Biochemist: The target is the flavin-binding protein dodecin: MSDHVYKQIELTGSSTQSIQHAIENAIEKASRTLRNLHWFEVTDTRGHIESGKVIHWQVSLKVGLRIED

The starting antibody Fv, numbered sequentially along each chain, is: VH: EVQLVESGGGLVQPKGSLKLSCATSGFTFSKYDMHWVRQAPGKDLEWVARIDNKKRKYATYYAASVKDRITISRDDSQSMLYLEMNSLRSEDTAMYYCVRIKDSEDIVLPEFWGQGTTLTVSS VL: EIQMTQTTSSLSASLGDRVTISCRASQDVNDILNWYQQQPDGAVKLLIYYASKLQSGVPSRFSGSGSGTDYSLTITNLEQEDIATYFCQQTFEEPLTFGGGTKLEIK

Structure prediction before any mutation:
């Protein structure tokens, strides 16, 4: 096991499809500019209700990125 | 010595087309992501487009303002970066910079900038 | 889109002075903030990255600080070669946006 230092950032992902897709959307977008994303932790899950239906999901994440010298 | 030399700028008519080039030397070009950044006269710097390196499969991304009119490309065998611009508008008048992104597994970092080449779209 | 604001568009200082240039982001950019020097001829050089890390070959009289939405570039012992326009940029989230610049003049 290597000793690593991680910086944590917070993201919120959303999706009309699923909680998993909301997470994947957040990670995909962040990966375009943050190249060393290693882990995530779901901190909150929310949904928007309209006319008795869940129309989208929101998921808040802590995401760890490994710091390079 | 790292060098980035832009060329191909000049005066073009509205709705015209132009292809900018950036000749690179002093580094292994295929290992680096490359960006184009522009600055209109008296305006802020604006990121235009990027093309990722070979390891990242040459993925391309564009600013919304130029999407569908501009194509970024590269030729690793010749160490050349290109920006092909179509349907030119007056707001495309700017100094265009070729930018090398640091080889980093952490962040995107515009590290080295060329001298720039000027594109002027006549009114 | 994250907007970067440099409220001071120009400033004048004397040789040997200490100056501080401010940059504010419209949202947290997580220290992923760069500073550039643009010479009068248009040449651009990276000075500071990751808010506070000094780029190789840049004099130590340049330093960066800040976090969250508020960042600063400090130049000590101001020299004639420091006459330039200074830009901040965030690269946390696309589009990669720049501040409007602060022009530094020696009086």
């Amino acid at each position: 096991m290597s000793d690593h230092v991680y910086k944590q950032i917070e993201l919120t992902g959303s999706s009309t499809q699923s909680i998993q897709h909301a997470i994947e959307n957040a990670i995909e977008k962040a990966s375009r500019t943050l190249r060393n994303l290693h882990w995530f932790e779901v901190t909150d899950t929310r949904g928007h209700i309209e006319s008795g239906k869940v129309i989208h999901w929101q998921v808040s994440l802590k995401v760890g990125l490994r710091i390079e010298d | 010595e790292v060098q980035l030399v832009e060329s191909g700028g000049g005066l073009v008519q509205p709705k015209g087309s132009l292809k900018l080039s950036c000749a690179t030397s002093g580094f292994t070009f295929s290992k680096y992501d490359m960006h184009w950044v522009r600055q209109a006269p008296g305006k802020d710097l604006e990121w235009v487009a990027r093309i990722d390196n070979k390891k990242r499969k040459y993925a391309t991304y564009y600013a919304a303002s130029v999407k569908d009119r501009i194509t970024i490309s590269r030729d690793d065998s010749q160490s050349m970066l290109y920006l092909e611009m179509n349907s030119l508008r007056s707001e495309d008048t700017a100094m265009y910079y070729c930018v090398r992104i640091k080889d980093s597994e952490d962040i995107v970092l515009p590290e080295f900038w060329g001298q720039g080449t000027t594109l002027t779209v006549s009114s | 889109e994250i907007q970067m604001t440099q409220t001071t568009s120009s400033l004048s200082a004397s040789l040997g002075d200490r100056v501080t240039i401010s940059c504010r982001a419209s949202q947290d950019v997580n220290d992923i903030l760069n500073w550039y020097q643009q010479q009068p001829d248009g040449a651009v050089k990276l000075l500071i990255y990751y808010a506070s890390k000094l780029q190789s070959g840049v004099p130590s009289r340049f330093s960066g600080s800040g976090s969250g939405t508020d960042y600063s570039l400090t130049i000590t012992n101001l020299e004639q070669e420091d006459i330039a326009t200074y830009f901040c940029q965030q690269t946390f989230e696309e589009p990669l946006t720049f501040g409007g610049g602060t022009k530094l003049e020696i009086k």

Structural biologist: Every structure and binding effect here is computed rather than measured.

Biochemist: The first design combines VH R56K, VH S104W and VL L96T. VH R56 lies against the target's like-charged R35, the VH S104 backbone hydrogen-bonds to R35, and VL L96 grazes target T33. What happens?

Structural biologist: The modelled interface deteriorates sharply, leaving no reliable pose. Tryptophan may crowd the CDR-H3 loop, but the three mutations cannot be separated.

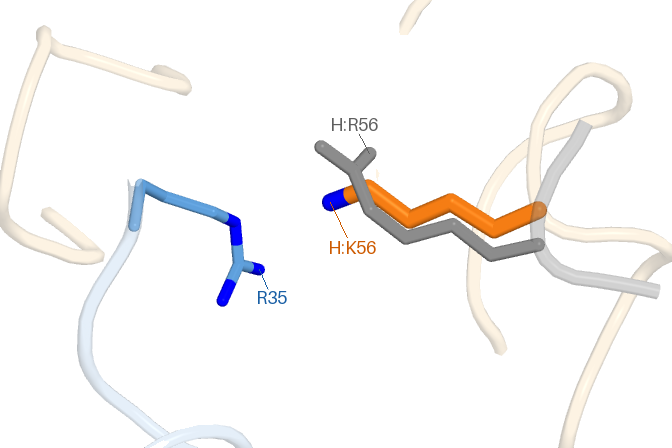
VH R56K near target R35, with the old side chain gray, the new one orange and the target blue. In every panel, a dashed line is a polar contact in that particular model; the text goes by what most predictions agree on, which may be fewer bonds.

Biochemist: What about VL E93Y and E94A in CDR-L3? E93 rests on target K29, and E94 forms a salt bridge with target R32.

Structural biologist: Again there is a large deterioration and no dependable pose. Removing acids beside this basic helix may be costly.

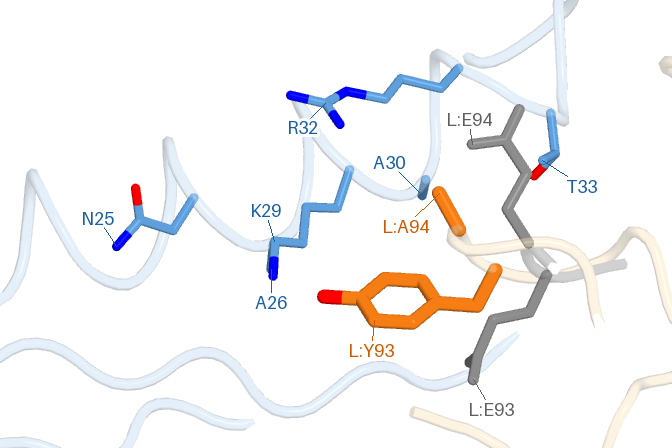
VL E93Y and E94A with target K29, A30, R32 and T33.

Biochemist: And VH D106G, VH I107V and VL D31E? D106 contacts the target's R35 backbone and E68, I107 brushes T33 and R35, and D31 pairs with target K7.

Structural biologist: The modelled interface deteriorates, and the binder's placement is uncertain. Glycine might loosen CDR-H3.

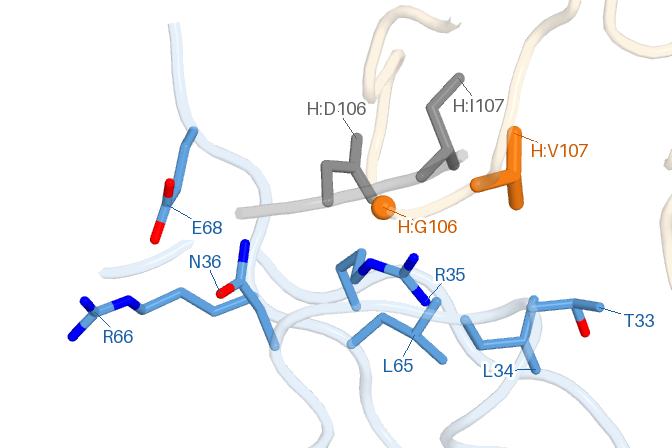
VH D106G and I107V with target R35, N36 and E68.

Biochemist: Suppose those same VH D106 and VL E93 positions take D106E and E93I, beside target E68 and K29 respectively?

Structural biologist: The modelled interface holds about level, so the parent sequence stays. E106 adds hydrogen bonds with target E68, and I93 touches target A30 as well as K29, without net benefit.

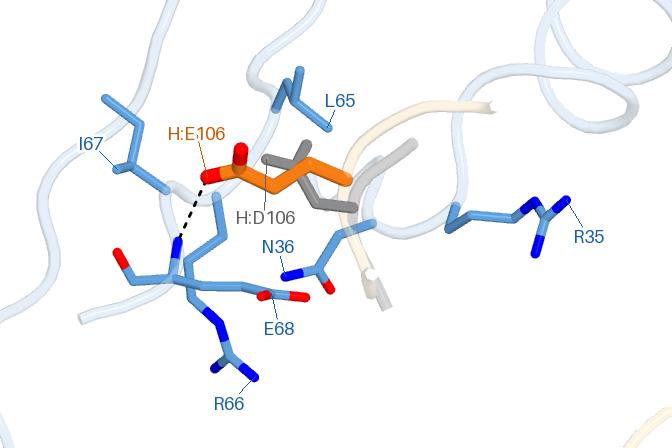
VH D106E with target R35, N36 and E68.

Biochemist: Next come VH I101D, VL N30Q and VL E93Y. I101 has no steady contact, N30 touches target K7 and I9, and E93 lies on K29.

Structural biologist: The modelled interface improves, making this the parent sequence. D101 forms a salt bridge with target R35, Q30 reaches the target's E10 backbone, and Y93 covers target L11, K29 and A30. Charge pairing and broader packing could both contribute.

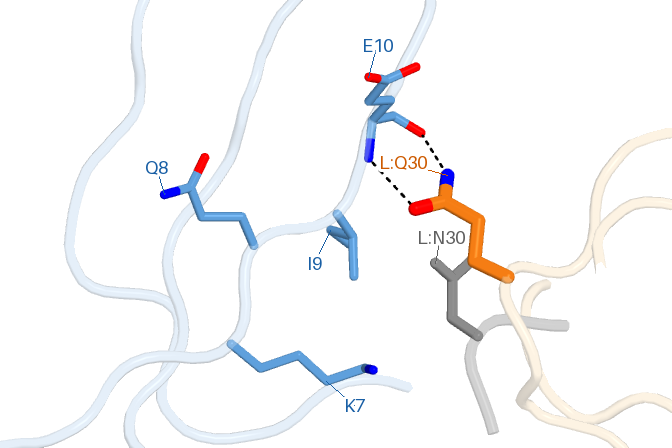
VL N30Q with target K7, Q8, I9 and E10.

Biochemist: What does VL E94A do alone, given the glutamate's salt bridge to target R32?

Structural biologist: It makes the modelled interface deteriorate. Alanine only skims the helix, and VL Q30 slips off target I9. The charge pair probably anchors CDR-L3.

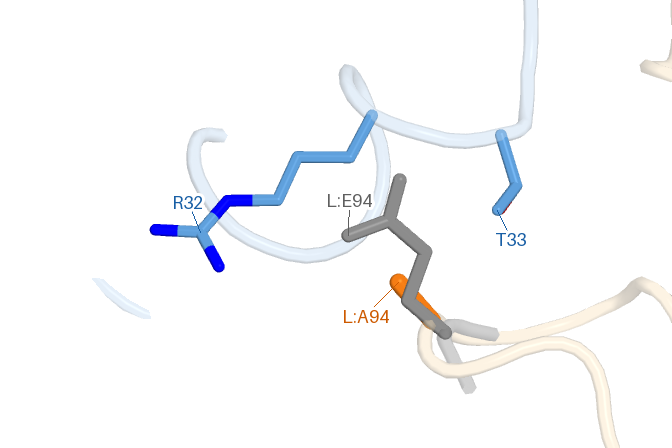
VL E94A with target R32 and T33.

Biochemist: How about VH V108I, VL Y50H and VL L96F? V108 packs against target T33 and bonds to its backbone, Y50 touches target K7, and L96 grazes T33.

Structural biologist: A steep deterioration follows, with no credible pose. Two larger side chains near T33 may overfill the space, though histidine could also matter.

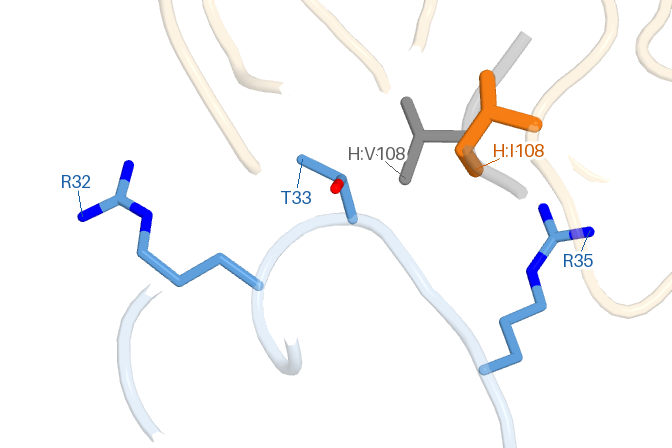
VH V108I with target R32, T33 and R35.

Biochemist: Now take VH R56H and S104P. R56 sits against target R35, which the S104 backbone hydrogen-bonds.

Structural biologist: Here the modelled interface improves, and both are kept. H56 makes no steady contact, P104 retains the bond, and the VH D103 backbone joins in, although VH E105 loses contacts. Relieved repulsion or a stiffer loop could explain it.

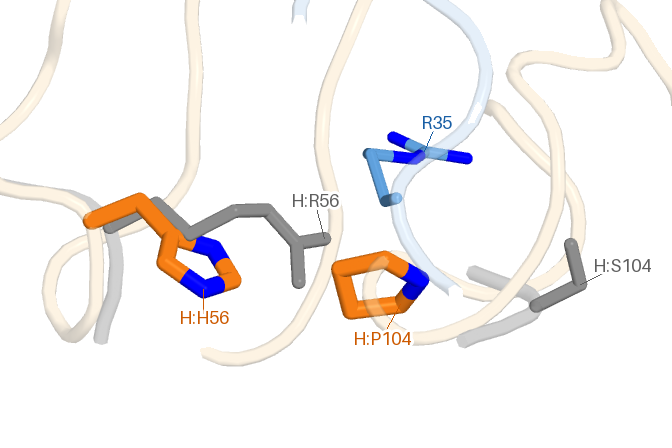
VH S104P and R56H with target R35, the old binder overlaid on the new pose.

Biochemist: What of VH E105L, VL Y93E and VL L96F? E105 now brushes target R35 and N36, Y93 covers K29 and A30, and L96 grazes T33.

Structural biologist: The modelled interface deteriorates badly, and no pose is trustworthy. L96F appears in another poor design, but has no isolated test.

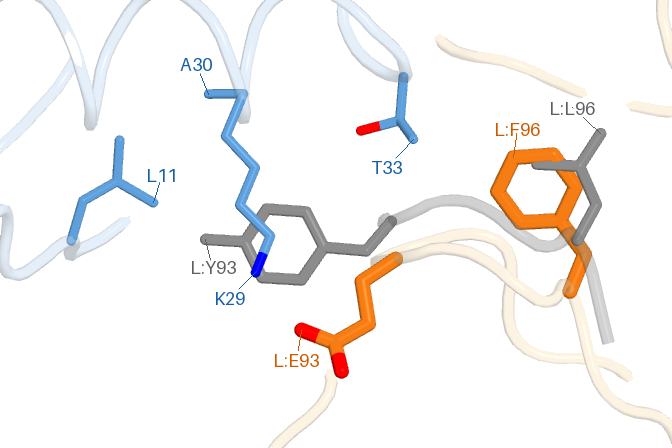
VL Y93E and L96F with target L11, K29, A30 and T33.

Biochemist: And VL E94A on this parent sequence, where E94 still pairs with target R32?

Structural biologist: The deterioration is large this time, and the pose becomes unreliable. The gains elsewhere apparently cannot replace that salt bridge.

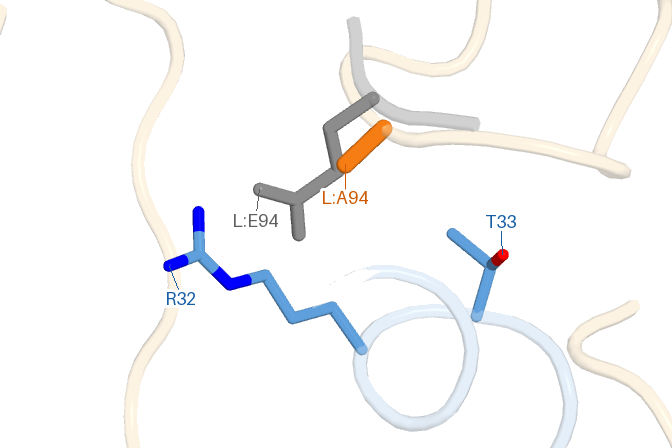
VL E94A beside target R32 and T33.

Biochemist: Consider VH R50E with VL D31E. R50 hydrogen-bonds to the target's R32 backbone and sits near R35, while D31 pairs with K7.

Structural biologist: This pair improves the modelled interface and enters the parent sequence. E50 forms salt bridges with both target arginines, and E31 keeps the one to K7. Turning repulsion into attraction is the likeliest reason, though neither mutation is tested alone.

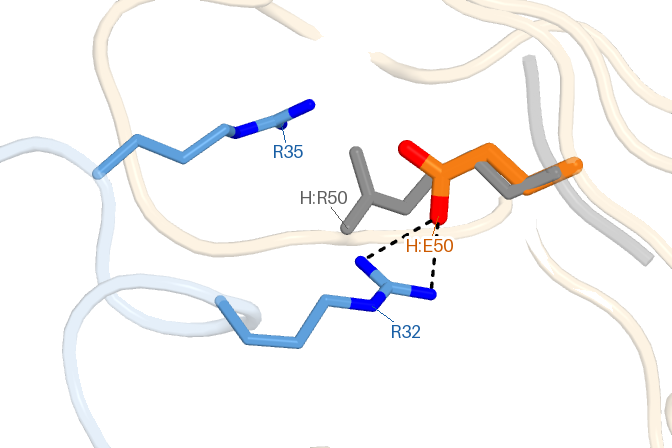
VH R50E with target R32 and R35.

Biochemist: What about just VL T91S? The T91 backbone hydrogen-bonds to target T33.

Structural biologist: The modelled interface improves, so serine carries forward. The same bond remains, and the contacts do not explain the gain.

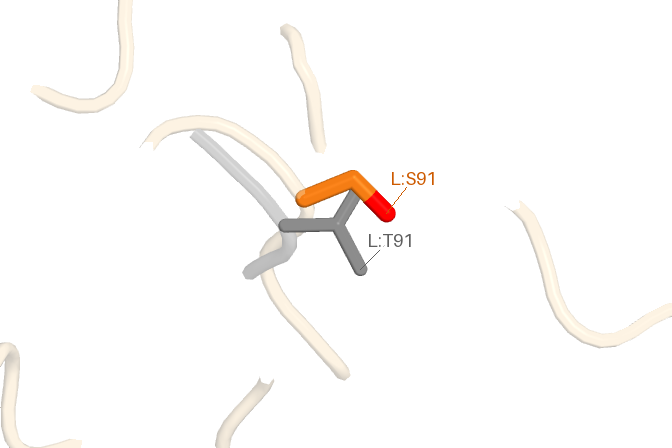
VL T91S, with no target residue close enough to draw.

Biochemist: And VH P104I, where the proline backbone bonds to target R35?

Structural biologist: The modelled interface deteriorates markedly. Isoleucine scarcely reaches R35, VH D103 loses its bond there, and VH D106 lets go of target N36. Proline probably holds the loop in a shape that suits R35.

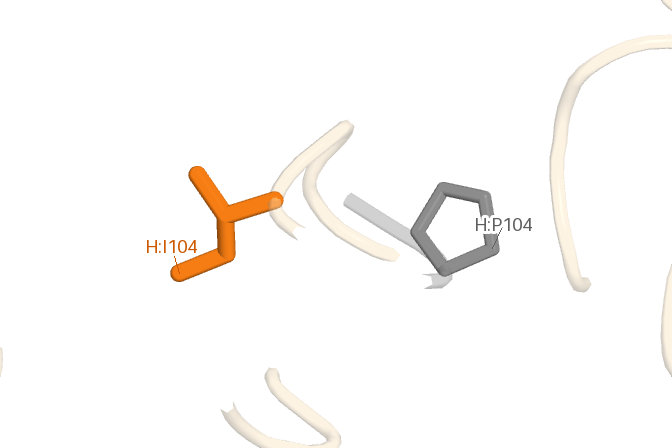
VH P104I, with the old binder overlaid on the new pose and no target residue close enough to draw.

Biochemist: Next are VH D33S, D106S and V108Y. D33 pairs with target R35, D106 bonds to R35 and N36, and V108 touches T33 and R35.

Structural biologist: They bring a severe deterioration, without a convincing pose. Lost negative charge and the bulk of tyrosine are both plausible causes.

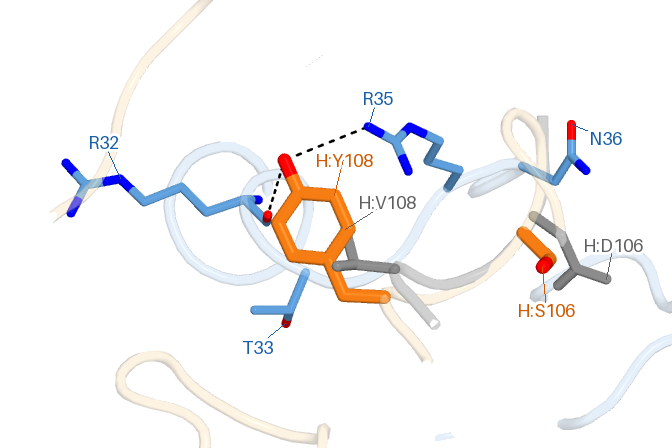
VH V108Y and D106S with target R32, T33, R35 and N36.

Biochemist: How do VL Q30L and S91G fare? Q30 bonds to target K7 and E10 and lies on I9, while S91 bonds to T33.

Structural biologist: The modelled interface deteriorates greatly, and no firm pose emerges. Leucine lacks the amide that can bond to the E10 backbone, and glycine may loosen CDR-L3.

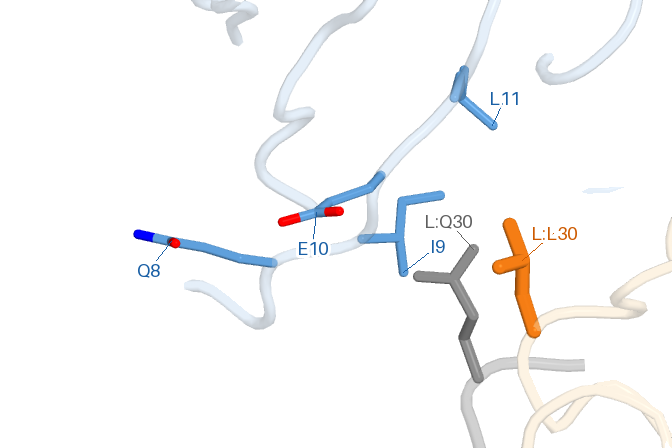
VL Q30L with target Q8, I9, E10 and L11.

Biochemist: What about VH D101E and VL L96Q? D101 pairs with target R35, and L96 still grazes T33.

Structural biologist: The deterioration is large. E101 keeps the salt bridge, but Q96 has no steady contact, VH I107 loses its bond to R35, and VL Y93 leaves target K29. Either the longer acid or the polar replacement for leucine may shift the loops.

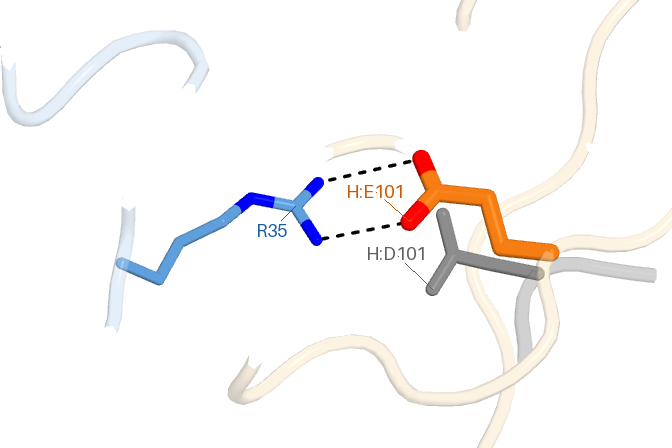
VH D101E with target R35.

Biochemist: And VH D101S with VL S91I, at the salt bridge to target R35 and the backbone bond to T33?

Structural biologist: The modelled interface deteriorates heavily. I91 keeps its bond, but S101 loses contact. R35 trades VH E50, D103 and P104 for VH D52 and H56, suggesting that D101 helps position it, though isoleucine may contribute.

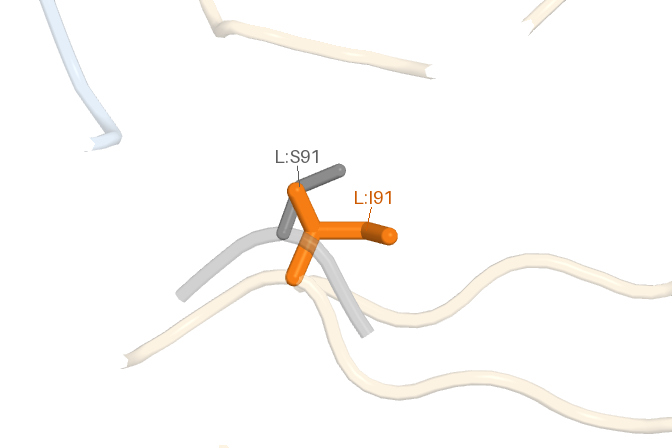
VL S91I, with no target residue close enough to draw.

Biochemist: What follows from VH D106G and I107P? Both backbones bond to target R35, while D106 also bonds to N36 and I107 touches L34.

Structural biologist: The modelled interface deteriorates sharply. The R35 bonds survive and P107 reaches target L65, but position 106 loses N36, and VL Y50 loses both N36 and L65. Altered loop shape may be responsible.

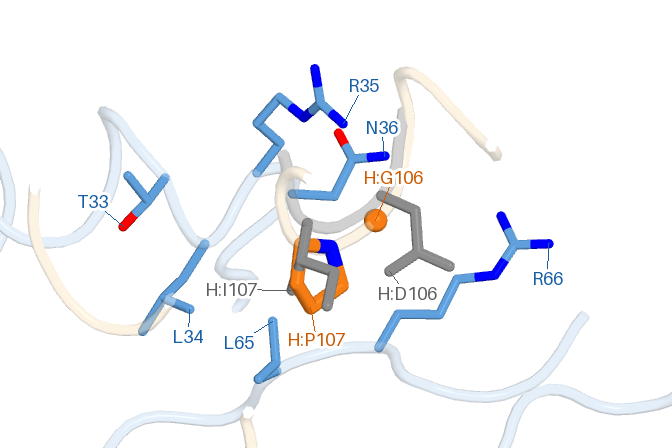
VH I107P and D106G with target L34, R35, N36 and L65.

Biochemist: Which design is best overall?

Structural biologist: The one carrying VH R50E, R56H, I101D and S104P with VL N30Q, D31E, T91S and E93Y. Its modelled interface is confidently placed and far better than at the start: VH: EVQLVESGGGLVQPKGSLKLSCATSGFTFSKYDMHWVRQAPGKDLEWVAEIDNKKHKYATYYAASVKDRITISRDDSQSMLYLEMNSLRSEDTAMYYCVRDKDPEDIVLPEFWGQGTTLTVSS VL: EIQMTQTTSSLSASLGDRVTISCRASQDVQEILNWYQQQPDGAVKLLIYYASKLQSGVPSRFSGSGSGTDYSLTITNLEQEDIATYFCQQSFYEPLTFGGGTKLEIK

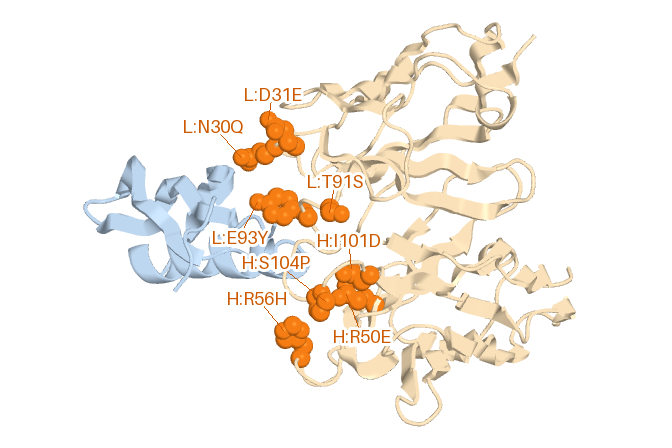
The final complex, with the target pale blue, the binder pale orange and mutated side chains as orange spheres.

Biochemist: So what does this target want from a binder?

Structural biologist: The predictions favor acids around its exposed basic residues: VH D33, E50 and D101 for R35, VH E50 and VL E94 for R32, and VL E31 for K7. They also favor a CDR-H3 whose backbone can hydrogen-bond to target R35, with proline at VH 104. On VL, they favor glutamine at 30 along the target's strand, serine at 91, and tyrosine at 93 over target K29 and A30.

The clearest things to avoid are removing VL E94 and replacing VH P104 with isoleucine. Combined mutations also caution, less firmly, against positive charge near target R35, extra bulk at VH 108, replacing VL L96, and glycine at VH 106 or VL 91.